How does a small protein grip the side of a helical bundle, where greasy and aromatic side chains lie among charged ones? It has to shelter nonpolar surface from water without stranding a charge. Here the target is a four helix bundle protein from the Patescibacteria group, and the binder is a 74-residue minibinder.

Target sequence: MENLHIYKNSIELVKEIYKLTYEPARLKNDYSLVDQLRRASVSIPANIAEGYFRTKKQFMNHLKISSGSANEVIALLIIVQEVYKIDVSKTKSSYNVLRNQILALSNKLKK

Starting binder: DLRLRFHLLFSDVVQAMEDLEADPTPETRRALRRERRRLRRFYRRHFAGRPRSAPATRALEGLDEAAEELEASV

Here is the predicted structure of the unmutated complex.
Amino acid sequence: MENLHIYKNSIELVKEIYKLTYEPARLKNDYSLVDQLRRASVSIPANIAEGYFRTKKQFMNHLKISSGSANEVIALLIIVQEVYKIDVSKTKSSYNVLRNQILALSNKLKK
Amino acid sequence: DLRLRFHLLFSDVVQAMEDLEADPTPETRRALRRERRRLRRFYRRHFAGRPRSAPATRALEGLDEAAEELEASV
Repeated sequence: MENLHIYKNSIELVKEIYKLTYEPARLKNDYSLVDQLRRASVSIPANIAEGYFRTKKQFMNHLKISSGSANEVIALLIIVQEVYKIDVSKTKSSYNVLRNQILALSNKLKK
Repeated sequence: DLRLRFHLLFSDVVQAMEDLEADPTPETRRALRRERRRLRRFYRRHFAGRPRSAPATRALEGLDEAAEELEASV
């Protein structure tokens, strides 16, 4: 049951994304961007969960997908900031930390 | 979002498994069984038989196998 902190953290960040995409009136009406951002955020814990109880190799593959989804969230957050002038710096920083944790776990599994 | 709700319930099962592993008691066993029932009911209601449910199905199957193994080992 080690490494569940990354899974739990990824869910907390999904909650942040849902709050961020719900509260600002300007952003919440951009349905396509909101949907993309929410889907990418949920993909992170979804892939961790799908791979966690499988083989080490299968889990590594799912972690790679999760890290890619974290990159997508970061890219979409930059768009949110540039287009809607919403401060996303804290959330973006949290996703950078999460992505680094996913990559560290993936590297640990190689050994 | 149904996917988020699924993973919130999935996380509750994972927590109950950690609790049972750390402290095997009738109470921690009952908590795990309760959370597993909650997740399975939600899955059957919203995901079972739908074309896009394969990731949730694989996650649930892996969790169930691990939970069964844990319950047998403690």

Every structure and verdict below comes from a computed prediction of the interface, and none from a measurement of binding. Each design makes one or two swaps in the parent, meaning the best binder so far.

Binder R58 forms a salt bridge with target E50 but sits near the positive target R54. What does reversing its charge with R58D do? The modelled interface deteriorates. D58 pairs with R54 instead, which apparently does not repay losing the bridge to E50.

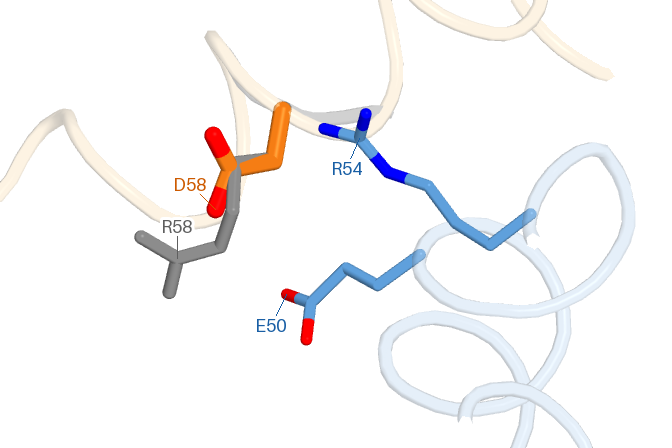
R58D beside target E50 and R54, with the old side chain gray, the new one orange and target residues blue. These views use one predicted model apiece and draw its polar contacts as dashes; the text goes by what most predictions agree on, which may be fewer bonds.

Binder Q15 hydrogen-bonds to target K8, and binder L63 rests against target F53. What about Q15Y with L63G? The pair is predicted to be very harmful, and no reliable binding pose emerges. Glycine removes a nonpolar side chain and may loosen helix 3, but either swap could be responsible.

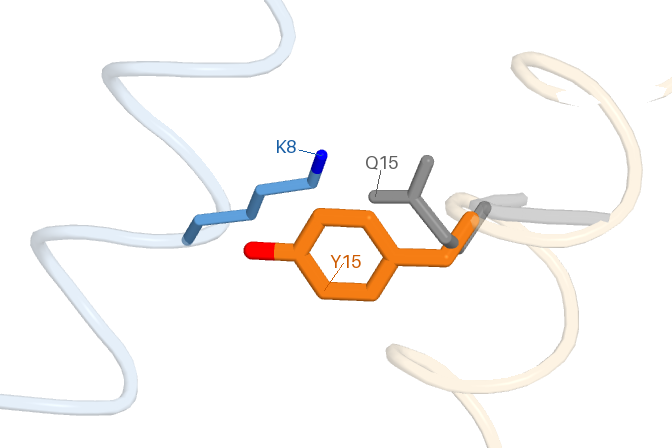
Q15Y near target K8, laid onto the parent's pose.

In helix 1, binder H7 hydrogen-bonds to target Y7 and touches target A46. How does H7Y fare? The modelled interface improves, and this becomes the parent. The tyrosine keeps the backbone hydrogen bond and lies against target Y7, A46 and A49, probably covering this nonpolar patch more fully. Binder R58 and E61 also gain polar contacts with target R54.

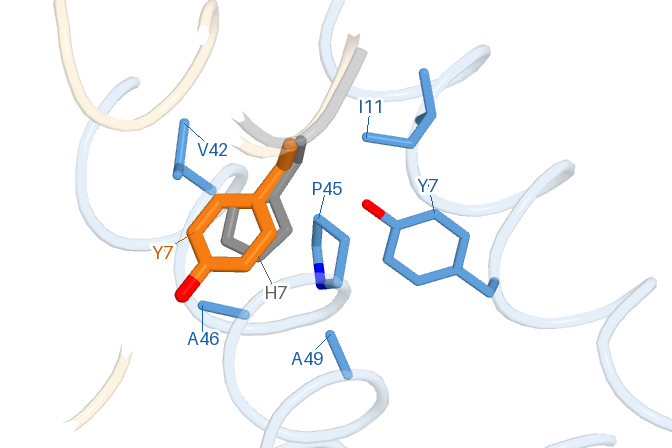
H7Y among target Y7, A46 and A49.

Suppose that new tyrosine loses its hydroxyl through Y7F, while R3M replaces the arginine lying against target V42? The modelled interface deteriorates sharply. Phenylalanine keeps the tyrosine's contacts, but methionine hardly reaches V42, and binder E61 loses its bridge to target R54. Suspicion falls on R3M, though neither swap is tested alone.

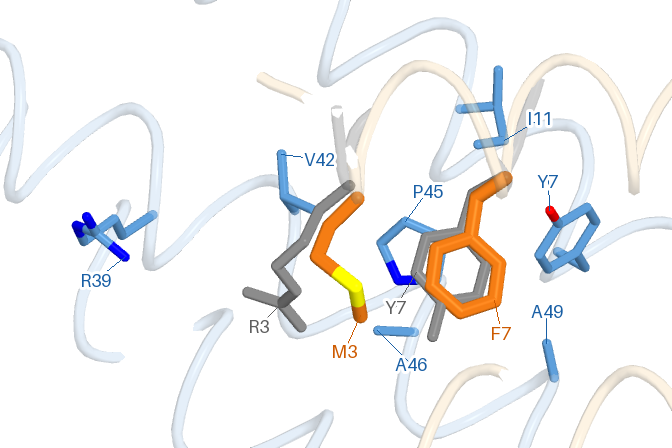
Y7F and R3M with target Y7, V42, A46 and A49.

Binder A59, in helix 3, touches target A49. What follows from A59H? It is predicted to be strongly deleterious. Histidine adds hydrogen bonds to target E50, yet binder Y7 loses target A49 and both polar links to target R54 disappear. Perhaps the rigid ring pushes its neighbours out of place.

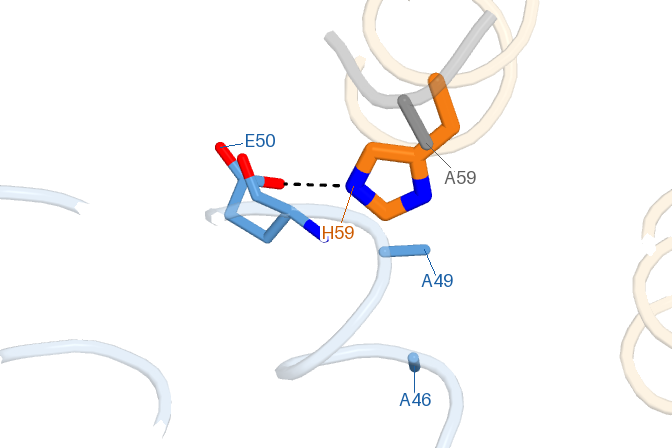
A59H beside target A46, A49 and E50.

Binder F10 nestles against target Y7, A49 and F53. What happens with F10E? The swap is predicted to be very harmful, leaving the binder without a dependable placement. A carboxylate would likely pay heavily for shedding water among these uncharged neighbours.

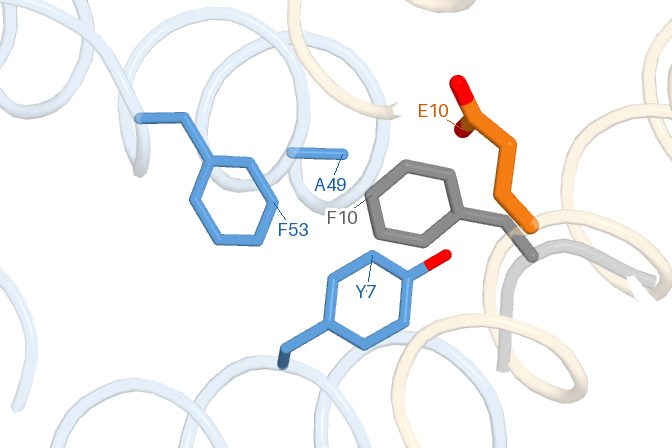
F10E with target Y7, A49 and F53.

What if L63Y offers target F53 a ring in place of the leucine it touches? The modelled interface deteriorates greatly. Tyrosine still meets F53, but salt bridges to target K8 and R54 are lost, suggesting that the extra bulk shifts the binder.

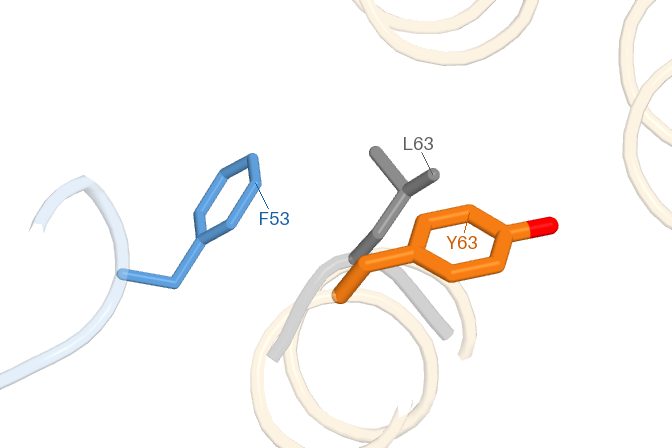
L63Y next to target F53.

How does F10M, which keeps a nonpolar side chain facing target Y7, A49 and F53, compare with the parent? It is predicted to be strongly deleterious. Methionine reaches Y7 and A49 but misses F53, and contacts rearrange elsewhere. The broad phenyl ring seems better shaped to span all three.

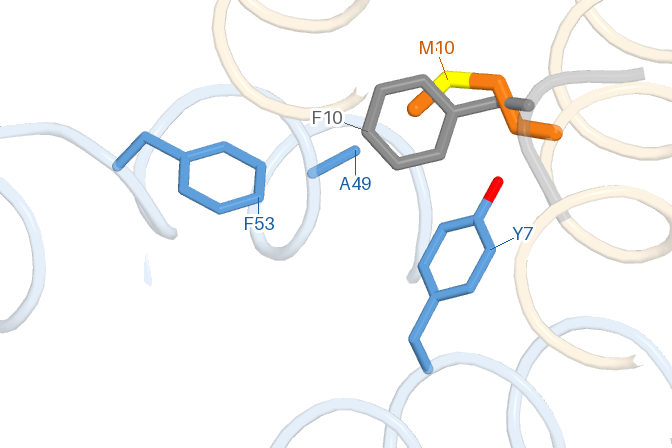
F10M among target Y7, A49 and F53.

Binder V14 leans on target L4. What does V14E bring? The modelled interface deteriorates markedly. Glutamate touches target L4 and Y7, while binder F10 loses target F53. Charge probably sits poorly so close to the aromatic cluster.

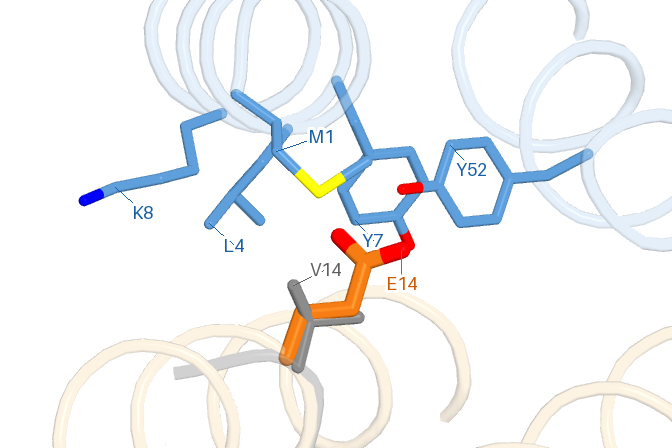
V14E near target L4, Y7 and Y52.

Binder A66 also touches target F53. What comes of enlarging it with A66L? The swap is predicted to be neutral, so the parent stays. Leucine keeps F53 and adds target M1, but helix 3 gives up contacts with target E50 and R54. Gains and losses may cancel.

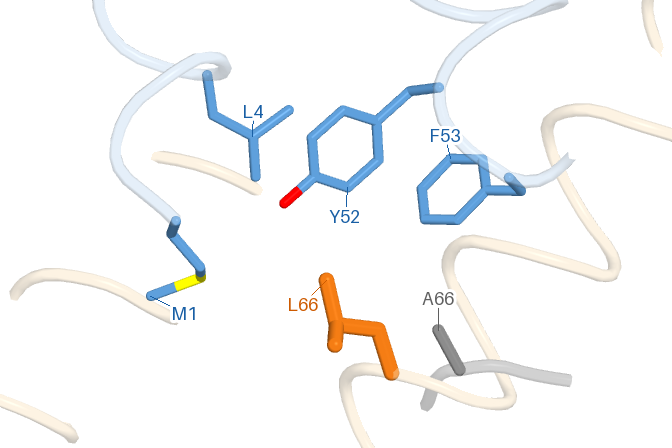
A66L with target M1 and F53.

Binder L8 only grazes target I11 and K15, and binder A59 touches target A49. What about L8I with A59R? Together they are predicted to be beneficial, and both enter the parent. Isoleucine settles against I11. Arginine lies along target A46, A49 and E50, hydrogen-bonding to the A46 backbone and forming a salt bridge with E50. Its flexible chain may fit where histidine's ring does not, although the credit cannot be divided between the swaps.

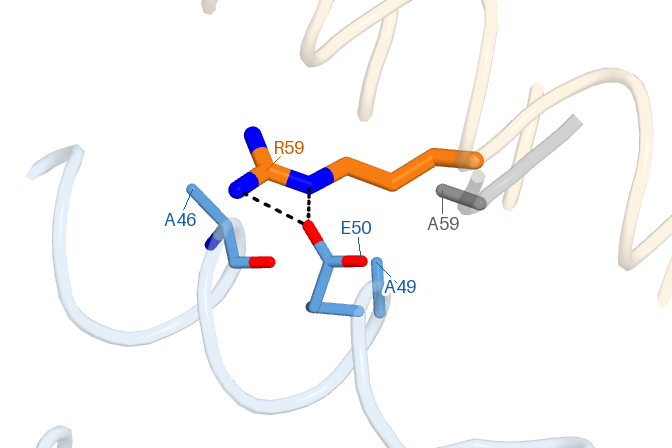
A59R beside target A46, A49 and E50.

Binder I8 now touches target I11, and binder V14 meets target L4, Y52 and F53. What if I8R and V14E make both charged? The modelled interface deteriorates severely, with no trustworthy pose. V14E is damaging alone in the previous parent, so it may be explanation enough; the effect of I8R is unresolved.

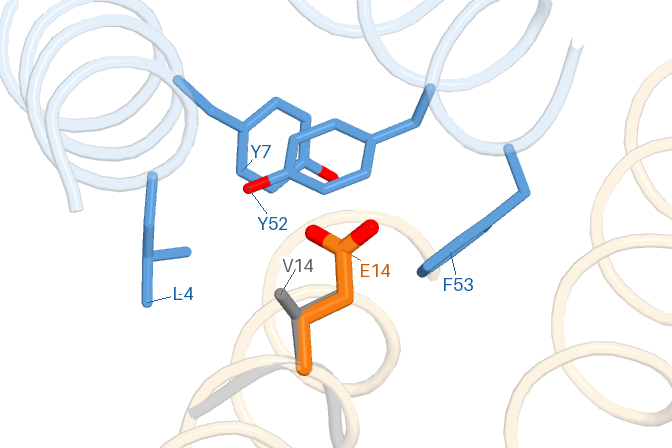
V14E laid onto the parent's pose, near target L4, Y52 and F53.

And F10N, which presents an uncharged amide to target Y7, A49 and F53 in place of the ring? This is predicted to be highly deleterious, and no convincing complex forms. Asparagine is probably too small and polar to cover the patch.

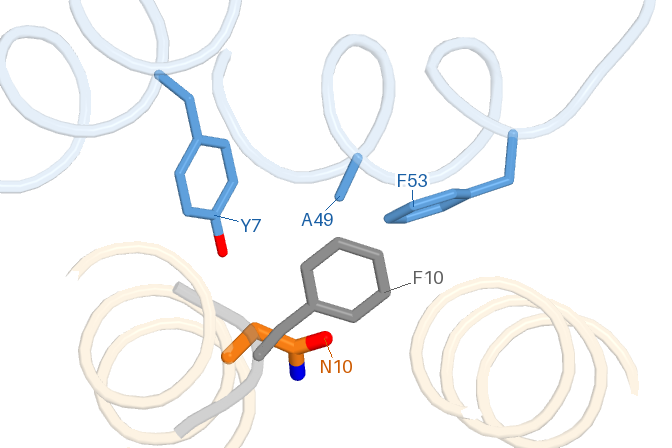
F10N facing target Y7, A49 and F53.

Binder E18 hydrogen-bonds to the backbone of target M1 and touches target L4, while binder R59 spans target A46, A49 and E50. How do E18W and R59Y fare together? They are predicted to be very harmful, and the pose becomes uncertain. Bulky rings may crowd the interface or forfeit its polar links, but neither can be blamed separately.

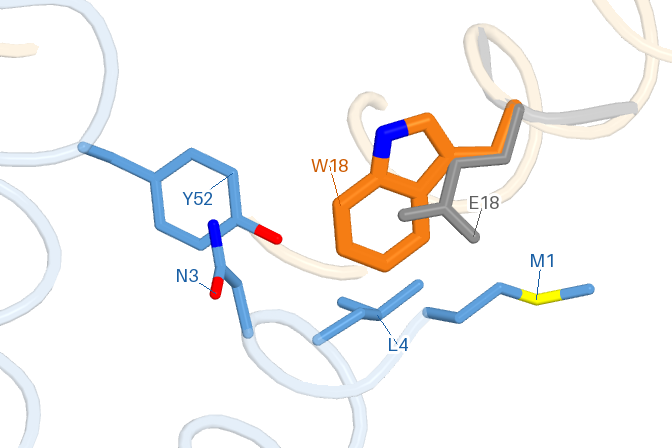
E18W laid onto the parent's pose, near target M1 and L4.

Binder S11 sits against target Y7. What does adding a methyl group through S11T do? The modelled interface deteriorates sharply. Threonine keeps Y7 and also reaches target K8, so the contacts do not explain this result.

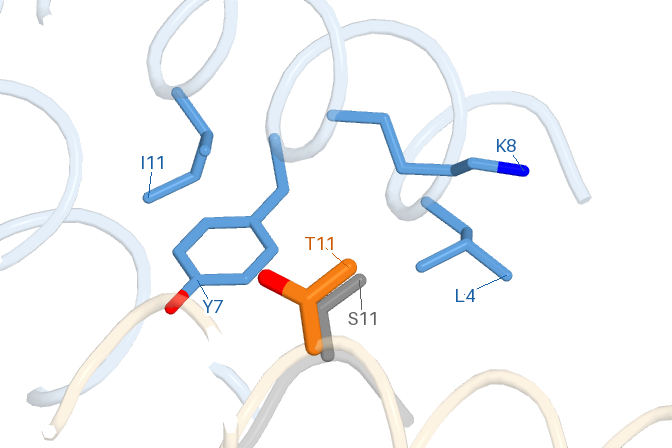
S11T beside target Y7 and K8.

Binder R3 lies against target V42, and binder L63 against target F53. Where do R3E and L63V lead? The combination is predicted to be strongly deleterious. Valine retains F53, but glutamate scarcely brushes V42, and binder E18 loses its hydrogen bond to target M1. As with R3M, losing arginine's reach is a plausible cause, again entangled with a second swap.

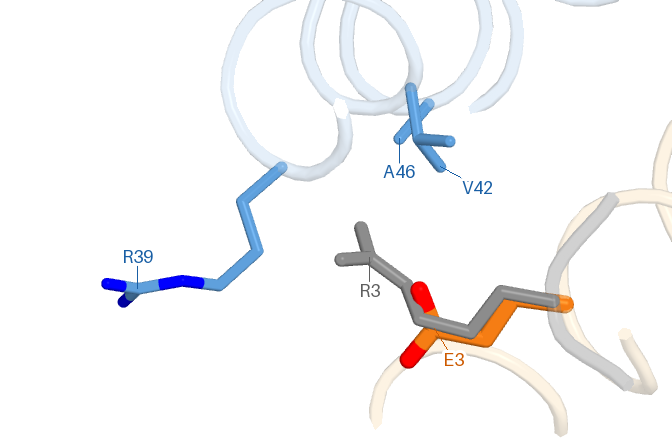
R3E near target R39, V42 and A46.

Binder Y7 covers target Y7, V42, A46 and A49. What happens when Y7L trades its ring for a branched chain? The modelled interface improves, and leucine is kept. The backbone hydrogen bond to target Y7 persists, leucine fits against target Y7, P45 and A46, and binder F10 gains target Y52, though binder R59 loses its hydrogen bond to A46. Nonpolar fit seems to matter more here than aromaticity.

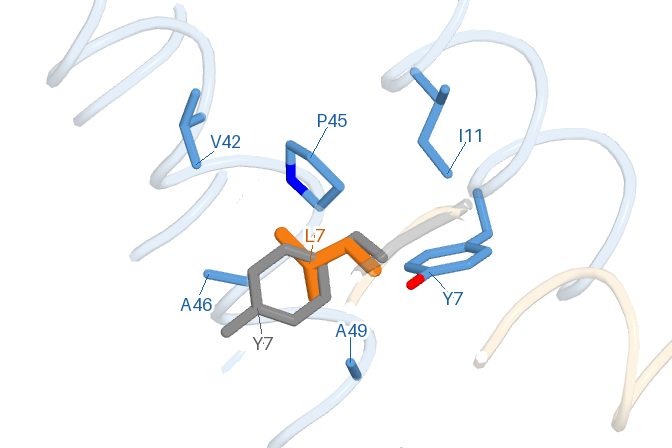
Y7L among target Y7, P45 and A46.

That design is the best overall. It carries H7L, L8I and A59R, and its confidently modelled interface is greatly improved over the start.

Final binder: DLRLRFLILFSDVVQAMEDLEADPTPETRRALRRERRRLRRFYRRHFAGRPRSAPATRRLEGLDEAAEELEASV

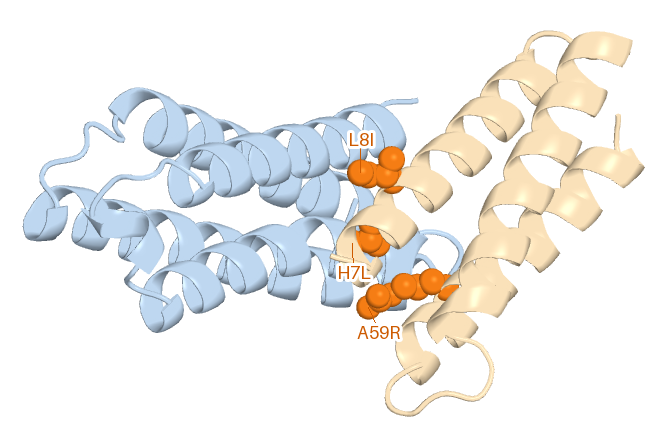
The final complex, with the target pale blue, the binder pale orange and side chains that differ from the start as orange spheres.

So what does this target want? The predictions favor a nonpolar face on binder helix 1, centred on phenylalanine at position 10 against target Y7, A49, Y52 and F53. Around it they favor leucine at 7, valine at 14 and serine at 11. Isoleucine at 8, against target I11, is favored in company with arginine at 59, which joins binder R58 in pairing with target E50. Binder L63 and A66 flank target F53, with leucine also tolerated at 66. Binder R3, Q15 and E18 appear worth keeping, though the evidence comes only from paired swaps.

The predictions argue against replacing binder F10, putting negative charge at 10, 14 or 58, adding a methyl at 11, or placing rings at 59 or 63. Extra contacts alone are a poor guide, since a side chain can gain them while the modelled interface as a whole deteriorates.